Biochemist: The target is an Activator of Hsp90 ATPase homologue 1/2-like C-terminal domain-containing protein from Actinomycetes, possibly just one domain: MSTPPAETRTDPDGGTTIVWRREYPDPLDDVWAAITDSERLGRWIGTWTGEPRVGGTVSFTMTGEVDAGGEVADPVDVRILACDPPRQLVVEMPESEERSWRLDLTVEPAGSGAVLVFAQRLADGLRREDVEAGWRWYLDRLEASLHGTPMPDWAAYA

The starting minibinder has 88 residues: MSKKEFLKEFKKEAIELIENLLKSPGFDKKYPTVSEFAKDVIKEARKLRKKLLKEYGLKKKKAKKYTALFFFQLPFMAAREYVKHKNQ

Modelled complex:
Amino acid sequence: MSTPPAETRTDPDGGTTIVWRREYPDPLDDVWAAITDSERLGRWIGTWTGEPRVGGTVSFTMTGEVDAGGEVADPVDVRILACDPPRQLVVEMPESEERSWRLDLTVEPAGSGAVLVFAQRLADGLRREDVEAGWRWYLDRLEASLHGTPMPDWAAYA
Amino acid sequence: MSKKEFLKEFKKEAIELIENLLKSPGFDKKYPTVSEFAKDVIKEARKLRKKLLKEYGLKKKKAKKYTALFFFQLPFMAAREYVKHKNQ
């Protein structure tokens, strides 16, 4: 199916944000649950543990990756910067002491369905090509999880 | 040594690892698909992380944490380099 490509946005400070827009026939609350409830999230990208609250940190383990060695995916800390249910979640995933990934997720009503707007600010040194294929694959996995269809093969996204 | 230096060195050596695997004798037989190539890249990068964490005096949990986002990118990096190599 024709999935819209990611778009880029020039931010007011001159930086770049990459944006995916994904429309679903599913109700807004179901899409929101798919990105916030640990069991639902685990169906397409990973699970979290801890006490979720704005300003707090949860431990997030990616579970969608294929690993040749069969090892559990490595957990990351995820800081919750904002959460306005059922519409907005902003998180931060540290890469190093000096750099982090910031992800802005917004769910908007669209008739009886919803639109997910998934945005990542490209920090200094992080390029669109560094994250685009991975997020495209995971967002297609989100759709599969909502509809109960087979998960897409990561290799098709090369 | 700083945690910043660990991640920088790990990324540098992981990129070199990809380049070395692309030059492998019998590449076409060994890696007929991108998936087989990426699987070995991931496997070797984990060995590299294990080696480097000892050199930098890092605990395993911290080394895994610092490299997690790179491993998110790694199979797609490997795939991109595989495709470039096949098109030469």

What does the site look like?

Structural biologist: All structures and binding changes here are computed, not measured. The target offers an aromatic patch, including Trp101, Trp135 and Trp154, bordered by acidic loops. Binder helix 3 covers the patch, while helices 1 and 2 reach the loops. Each candidate is compared with the parent sequence, the best design so far.

Biochemist: Would Lys11Trp/Arg46Tyr/Gln73Tyr give me a better binder?

Structural biologist: No, a worse one is predicted. Binder Tyr73 hydrogen-bonds to target Gln120 and Trp135, but the other edits remove salt bridges to target Glu95, Asp67 and Glu71, and the pose shifts. Aromatic rings may be poor substitutes for those charges.

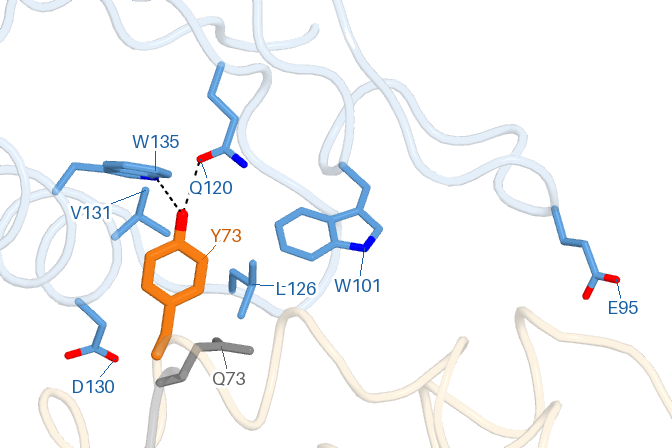
Gln73Tyr near target Gln120 and Trp135, with the old side chain gray, the new orange and target residues blue. Throughout, dashed lines are the polar contacts of just the one model drawn; the text goes by what most predictions agree on, which may be fewer bonds.

Biochemist: Does Phe72Arg/Phe76His weaken the interaction?

Structural biologist: Yes, it is predicted to weaken greatly. In the parent sequence, Phe72 sits against target Trp101, Trp135 and Tyr138, and Phe76 against Trp137 and Trp154. Burying arginine among aromatics could be costly, but this candidate cannot be placed reliably.

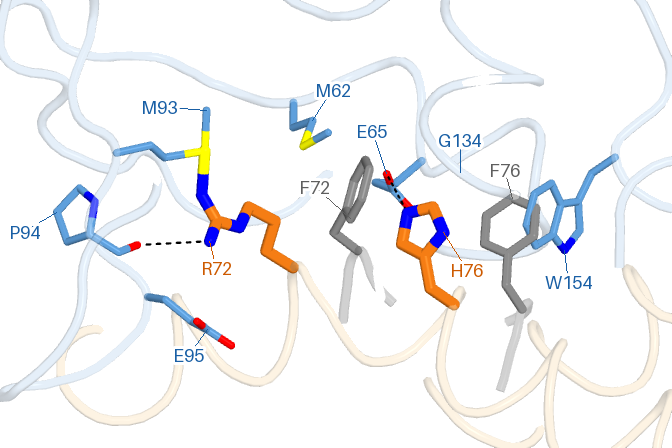
Phe72Arg/Phe76His with target Met62, Gly134 and Trp154.

Biochemist: Is Glu16Lys/Ala68Ser/Phe76His favourable for binding?

Structural biologist: No, it is modelled as unfavourable. Binder His76 hydrogen-bonds to target Trp154 but loses phenylalanine's contacts with Ala133 and Tyr157. The other edited positions hardly engage the target, though their contribution cannot be excluded.

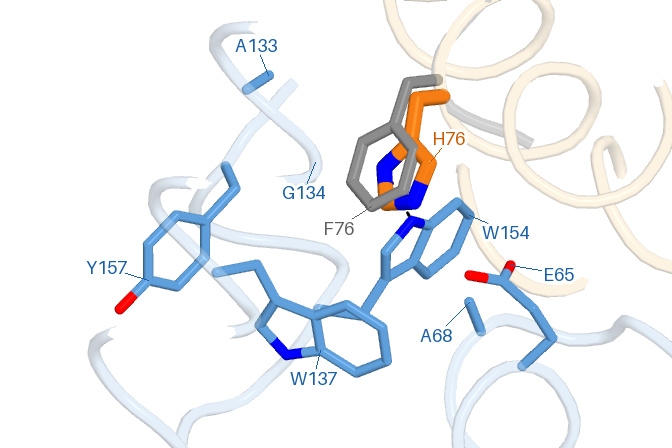
Phe76His with target Ala133, Trp154 and Tyr157.

Biochemist: Will the target be bound less tightly after Ile42Ala/Phe71Met/Phe76Glu?

Structural biologist: Yes, far less tightly, by prediction. Binder Ile42 and Phe71 have little or no target contact beforehand, while Glu76 puts a charge where a ring meets target aromatics. No dependable binding arrangement emerges, so the cause remains uncertain.

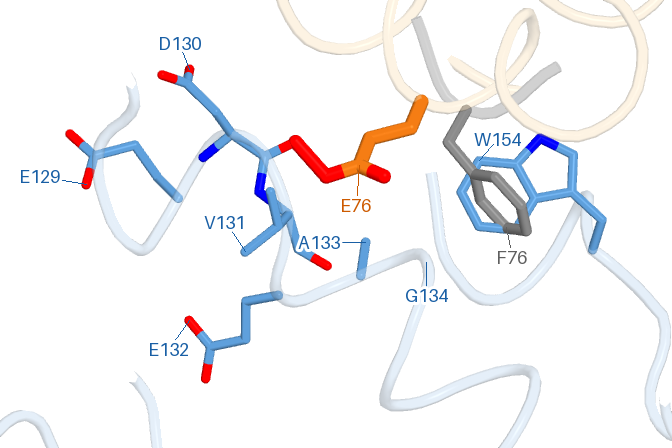
Phe76Glu with target Asp130, Gly134 and Trp154.

Biochemist: How is binding affected by Lys4Ala/Ala38Arg/Phe76Leu?

Structural biologist: Very negatively, in the prediction. Binder Ala38, on helix 2, originally rests against target Trp154, where arginine may be too bulky. The new complex is too uncertain to separate that from the changes at 4 and 76.

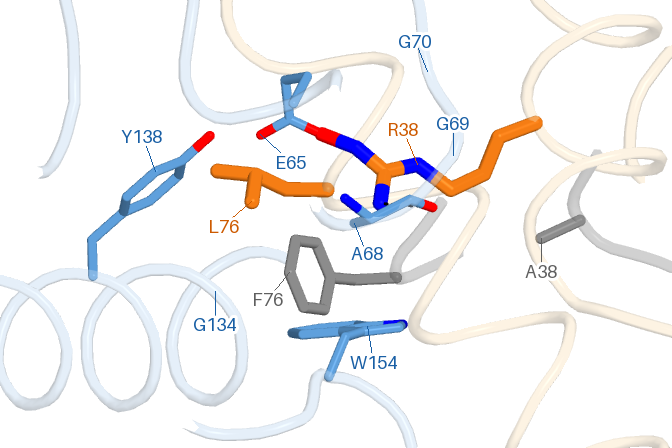
Ala38Arg/Phe76Leu with target Glu65, Tyr138 and Trp154.

Biochemist: Does Lys3Glu/Lys65Arg/Val83Lys do anything to binding?

Structural biologist: Yes, it strengthens predicted binding, and this becomes the parent sequence. Binder Arg65 keeps the salt bridge to target Asp77 and adds packing against Pro75, while binder Lys83 hydrogen-bonds to the backbone of target Ala158. These gains may outweigh trading binder Lys3's salt bridge for a like charge beside target Glu97.

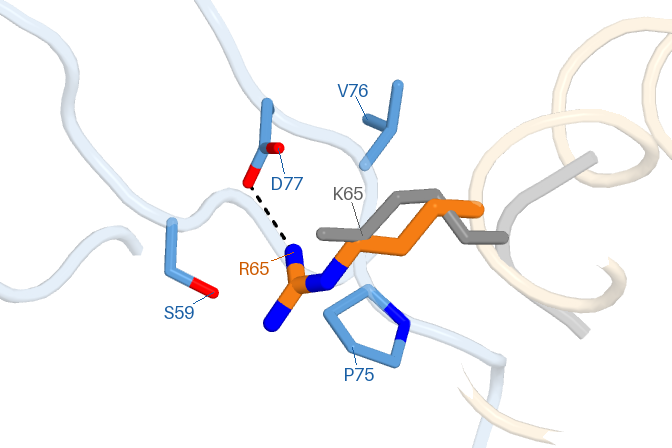
Lys65Arg with target Pro75 and Asp77.

Biochemist: Would ordering Gln73Glu/Pro75Arg give me a better binder than I have now?

Structural biologist: Yes, a better one is predicted, and both edits carry forward. Binder Arg75 retains proline's contact with target Trp154, adding a salt bridge to Glu65 and a hydrogen bond to the target's Ala68 backbone. Replacing proline may also steady helix 3. Binder Glu73 gains contact with target Leu126 but sits near acidic Glu95 and Asp130, so its contribution is unclear.

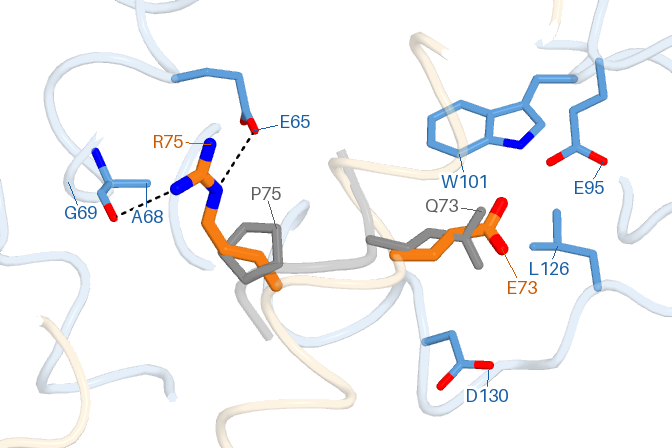
Gln73Glu/Pro75Arg with target Glu65, Ala68 and Leu126.

Biochemist: Does Arg49Lys/Glu73Tyr weaken the interaction?

Structural biologist: Yes, the modelled interaction weakens. Binder Lys49 preserves the salt bridge to target Asp74, and Tyr73 hydrogen-bonds to target Glu95 and Arg99. However, binder Ala68 and Met77 lose their target contacts, perhaps because the larger ring changes how helix 3 settles.

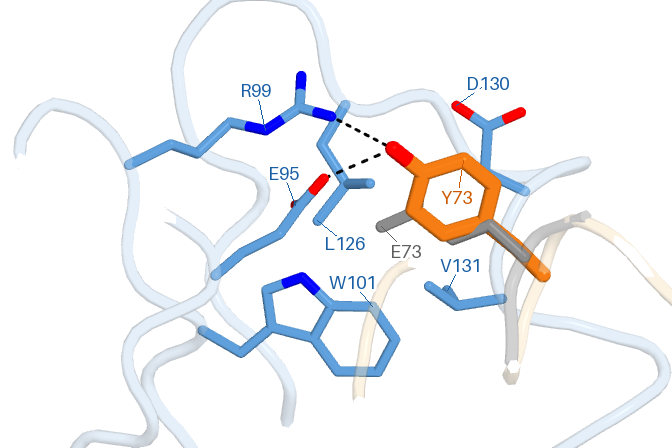
Glu73Tyr with target Glu95, Arg99 and Trp101.

Biochemist: Is Val34Ala/Phe76Gly/Lys84Glu a favourable change?

Structural biologist: Yes, it is predicted to be favourable, and all three edits join the parent sequence. Binder Gly76 gives up the ring's packing around target Gly134 and Trp154, Ala34 still touches target Ala158, and Glu84 makes no lasting contact. Elsewhere, binder Glu73 pairs with target Arg99, and binder Lys11 hydrogen-bonds to the backbone of target Glu95. Less bulk may let the helices settle differently, but no edit is isolated.

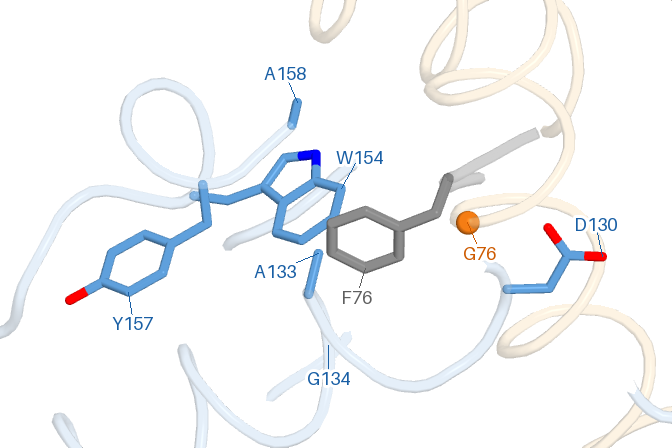
Phe76Gly with target Asp130, Gly134 and Trp154.

Biochemist: Will the target be held less tightly after Ala34Asp/Phe72Met/Arg75Lys?

Structural biologist: Yes, predicted binding is much weaker. All three positions keep their partners, so the contacts do not explain it. Binder Met72 may fill the aromatic patch less well than a flat ring, or Lys75 may imitate arginine poorly.

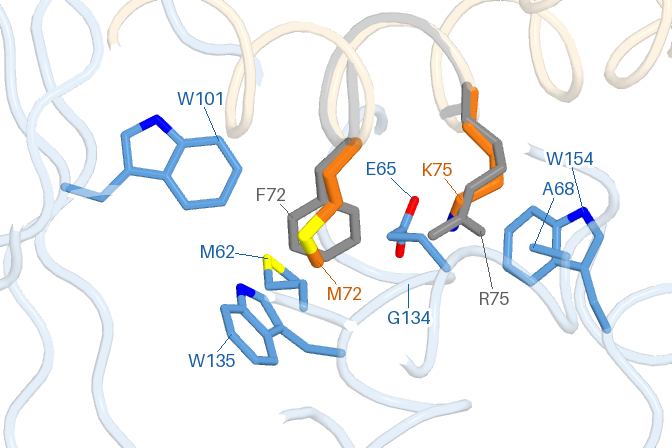
Phe72Met/Arg75Lys with target Glu65, Trp101 and Trp135.

Biochemist: How is binding affected by Ile15Lys/Arg65Lys?

Structural biologist: It isn't, really, in the prediction, so the parent sequence stays. Binder position 15 remains off the interface, and lysine at 65 maintains the salt bridge to target Asp77. Either positive side chain seems adequate there.

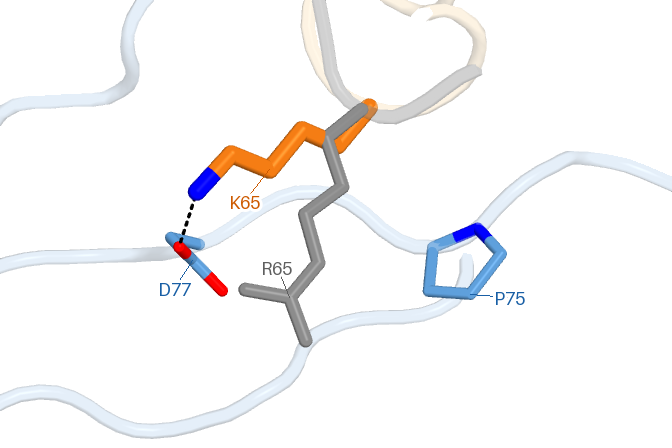
Arg65Lys with target Pro75 and Asp77.

Biochemist: Does Arg65Lys/Glu73Gln/Arg75Pro do anything at all?

Structural biologist: Yes, it sharply weakens computed binding. Restoring these starting residues removes the salt bridges from binder 73 to target Arg99 and from binder 75 to target Glu65. Since the previous candidate tolerates Lys65, the other two edits are the likelier cause.

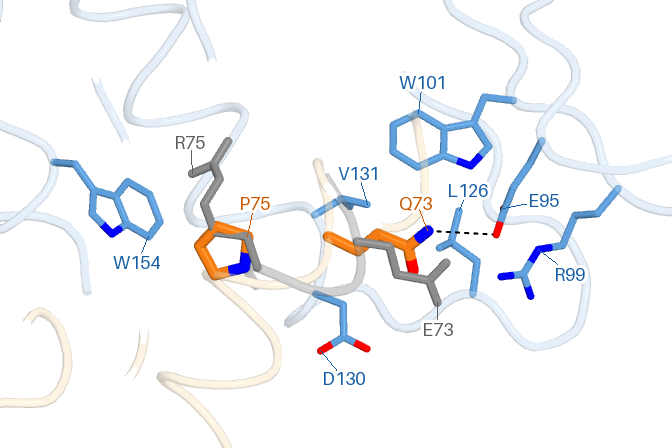
Glu73Gln/Arg75Pro with target Glu95, Arg99 and Trp154.

Biochemist: Would Arg65His/Tyr66Gln/Arg75Gln give me a better binder?

Structural biologist: No, a worse one is expected. Binder His65 hydrogen-bonds to target Asp77 in place of a salt bridge, Gln66 loses tyrosine's packing along target Pro94 to Ser96, and Gln75 no longer pairs with target Glu65. Any of these could contribute.

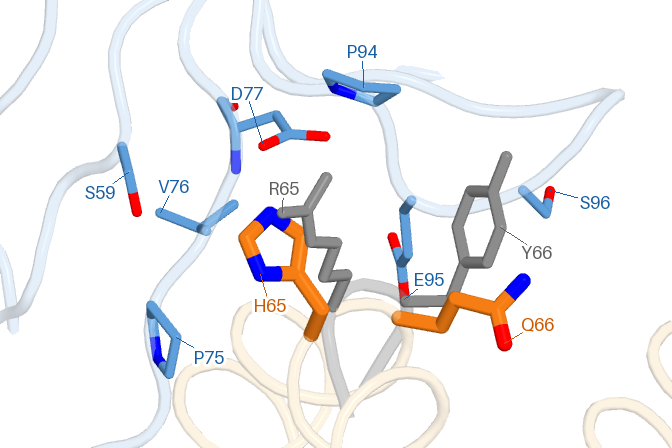
Arg65His/Tyr66Gln with target Asp77, Pro94 and Ser96.

Biochemist: Does Lys11Gln/Ala34Leu/Arg80Met weaken the interaction?

Structural biologist: No, the predicted interaction is essentially unaffected, and the edits are not kept. Binder 11 and 80 lose salt bridges to target Glu95 and Asp130, while Leu34 extends its packing from target Ala158 to Trp154 and Ala155. The gains may offset the losses.

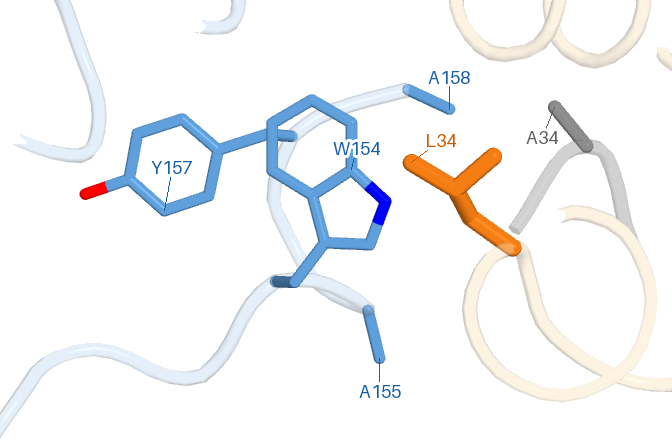
Ala34Leu with target Trp154, Ala155 and Ala158.

Biochemist: Is Ala68Val/Leu69Asp/Glu73Gln favourable?

Structural biologist: No, it is modelled as strongly unfavourable. Binder Leu69 nestles against target Val76, Met93 and Trp101, and aspartate probably pays to bury its charge there, despite hydrogen-bonding to target Ser100. Binder Gln73 also loses the bridge to target Arg99, although Val68 adds packing against target Met62.

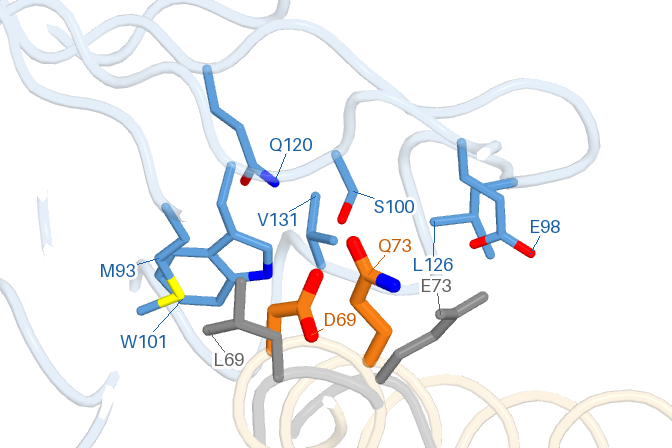
Leu69Asp/Glu73Gln with target Met93, Ser100 and Trp101.

Biochemist: Will the target be bound less tightly after Lys4Tyr/Gly76Arg/Arg80Gln?

Structural biologist: Yes, less tightly, by prediction. Binder Arg76 gains a salt bridge to target Glu65, but the other edits remove bridges to target Glu98 and Asp130. Binder Phe72 also loses contact with target Trp135, possibly reflecting added bulk one helical turn away.

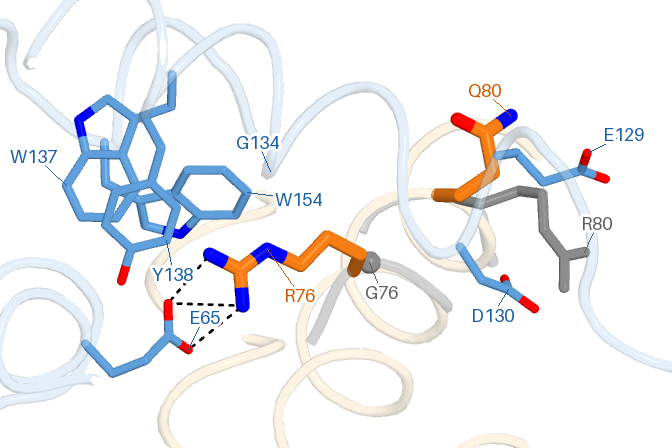
Gly76Arg/Arg80Gln with target Glu65, Glu129 and Asp130.

Biochemist: How is binding affected by Ala34Gly/Lys39Glu/Arg75Leu?

Structural biologist: Very negatively, as modelled. Binder Leu75 still touches target Trp154 but cannot form a salt bridge with Glu65. On binder helix 2, Glu39 loses lysine's contact with target Gly69, and Gly34 only grazes target Ala158. Both lost packing and lost positive charge may matter.

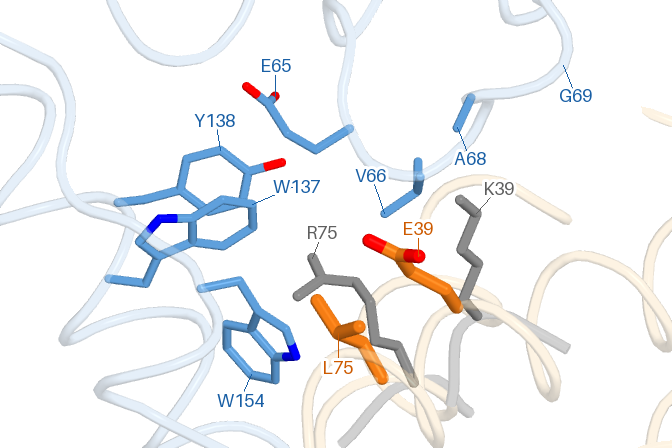
Lys39Glu/Arg75Leu with target Glu65, Gly69 and Trp154.

Biochemist: Which design is best overall?

Structural biologist: The one carrying Lys3Glu/Val34Ala/Lys65Arg/Gln73Glu/Pro75Arg/Phe76Gly/Val83Lys/Lys84Glu. It is predicted to bind far better than the start, with a confidently modelled interface. Its sequence is: MSEKEFLKEFKKEAIELIENLLKSPGFDKKYPTASEFAKDVIKEARKLRKKLLKEYGLKKKKAKRYTALFFFELRGMAAREYKEHKNQ

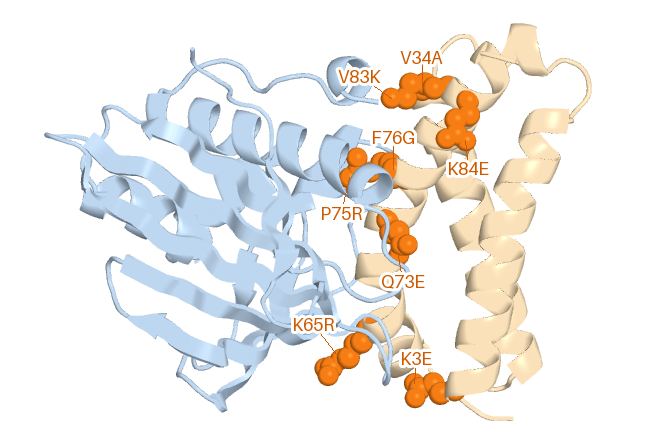
The final complex, with the target pale blue, the binder pale orange and side chains that differ from the start as orange spheres.

Biochemist: So what does this target want from a binder?

Structural biologist: The predictions favour a hydrophobic centre on binder helix 3, with Leu69 and Phe72 against the patch around target Trp101, and Tyr66 along the neighbouring loop. Around it they favour complementary charges: binder Arg75 for target Glu65, binder Glu73 for target Arg99, and arginine or lysine at binder 65 for target Asp77. Binder 76 can be glycine, at least alongside Ala34, Glu73 and Arg75, while the bridges from binder 11 and 80 appear negotiable.

Candidates fare worse when they put charge at binder 69 or 72, put tyrosine at 73, or replace Phe72 or Arg75. Because every candidate combines edits, these preferences remain inferences about individual positions.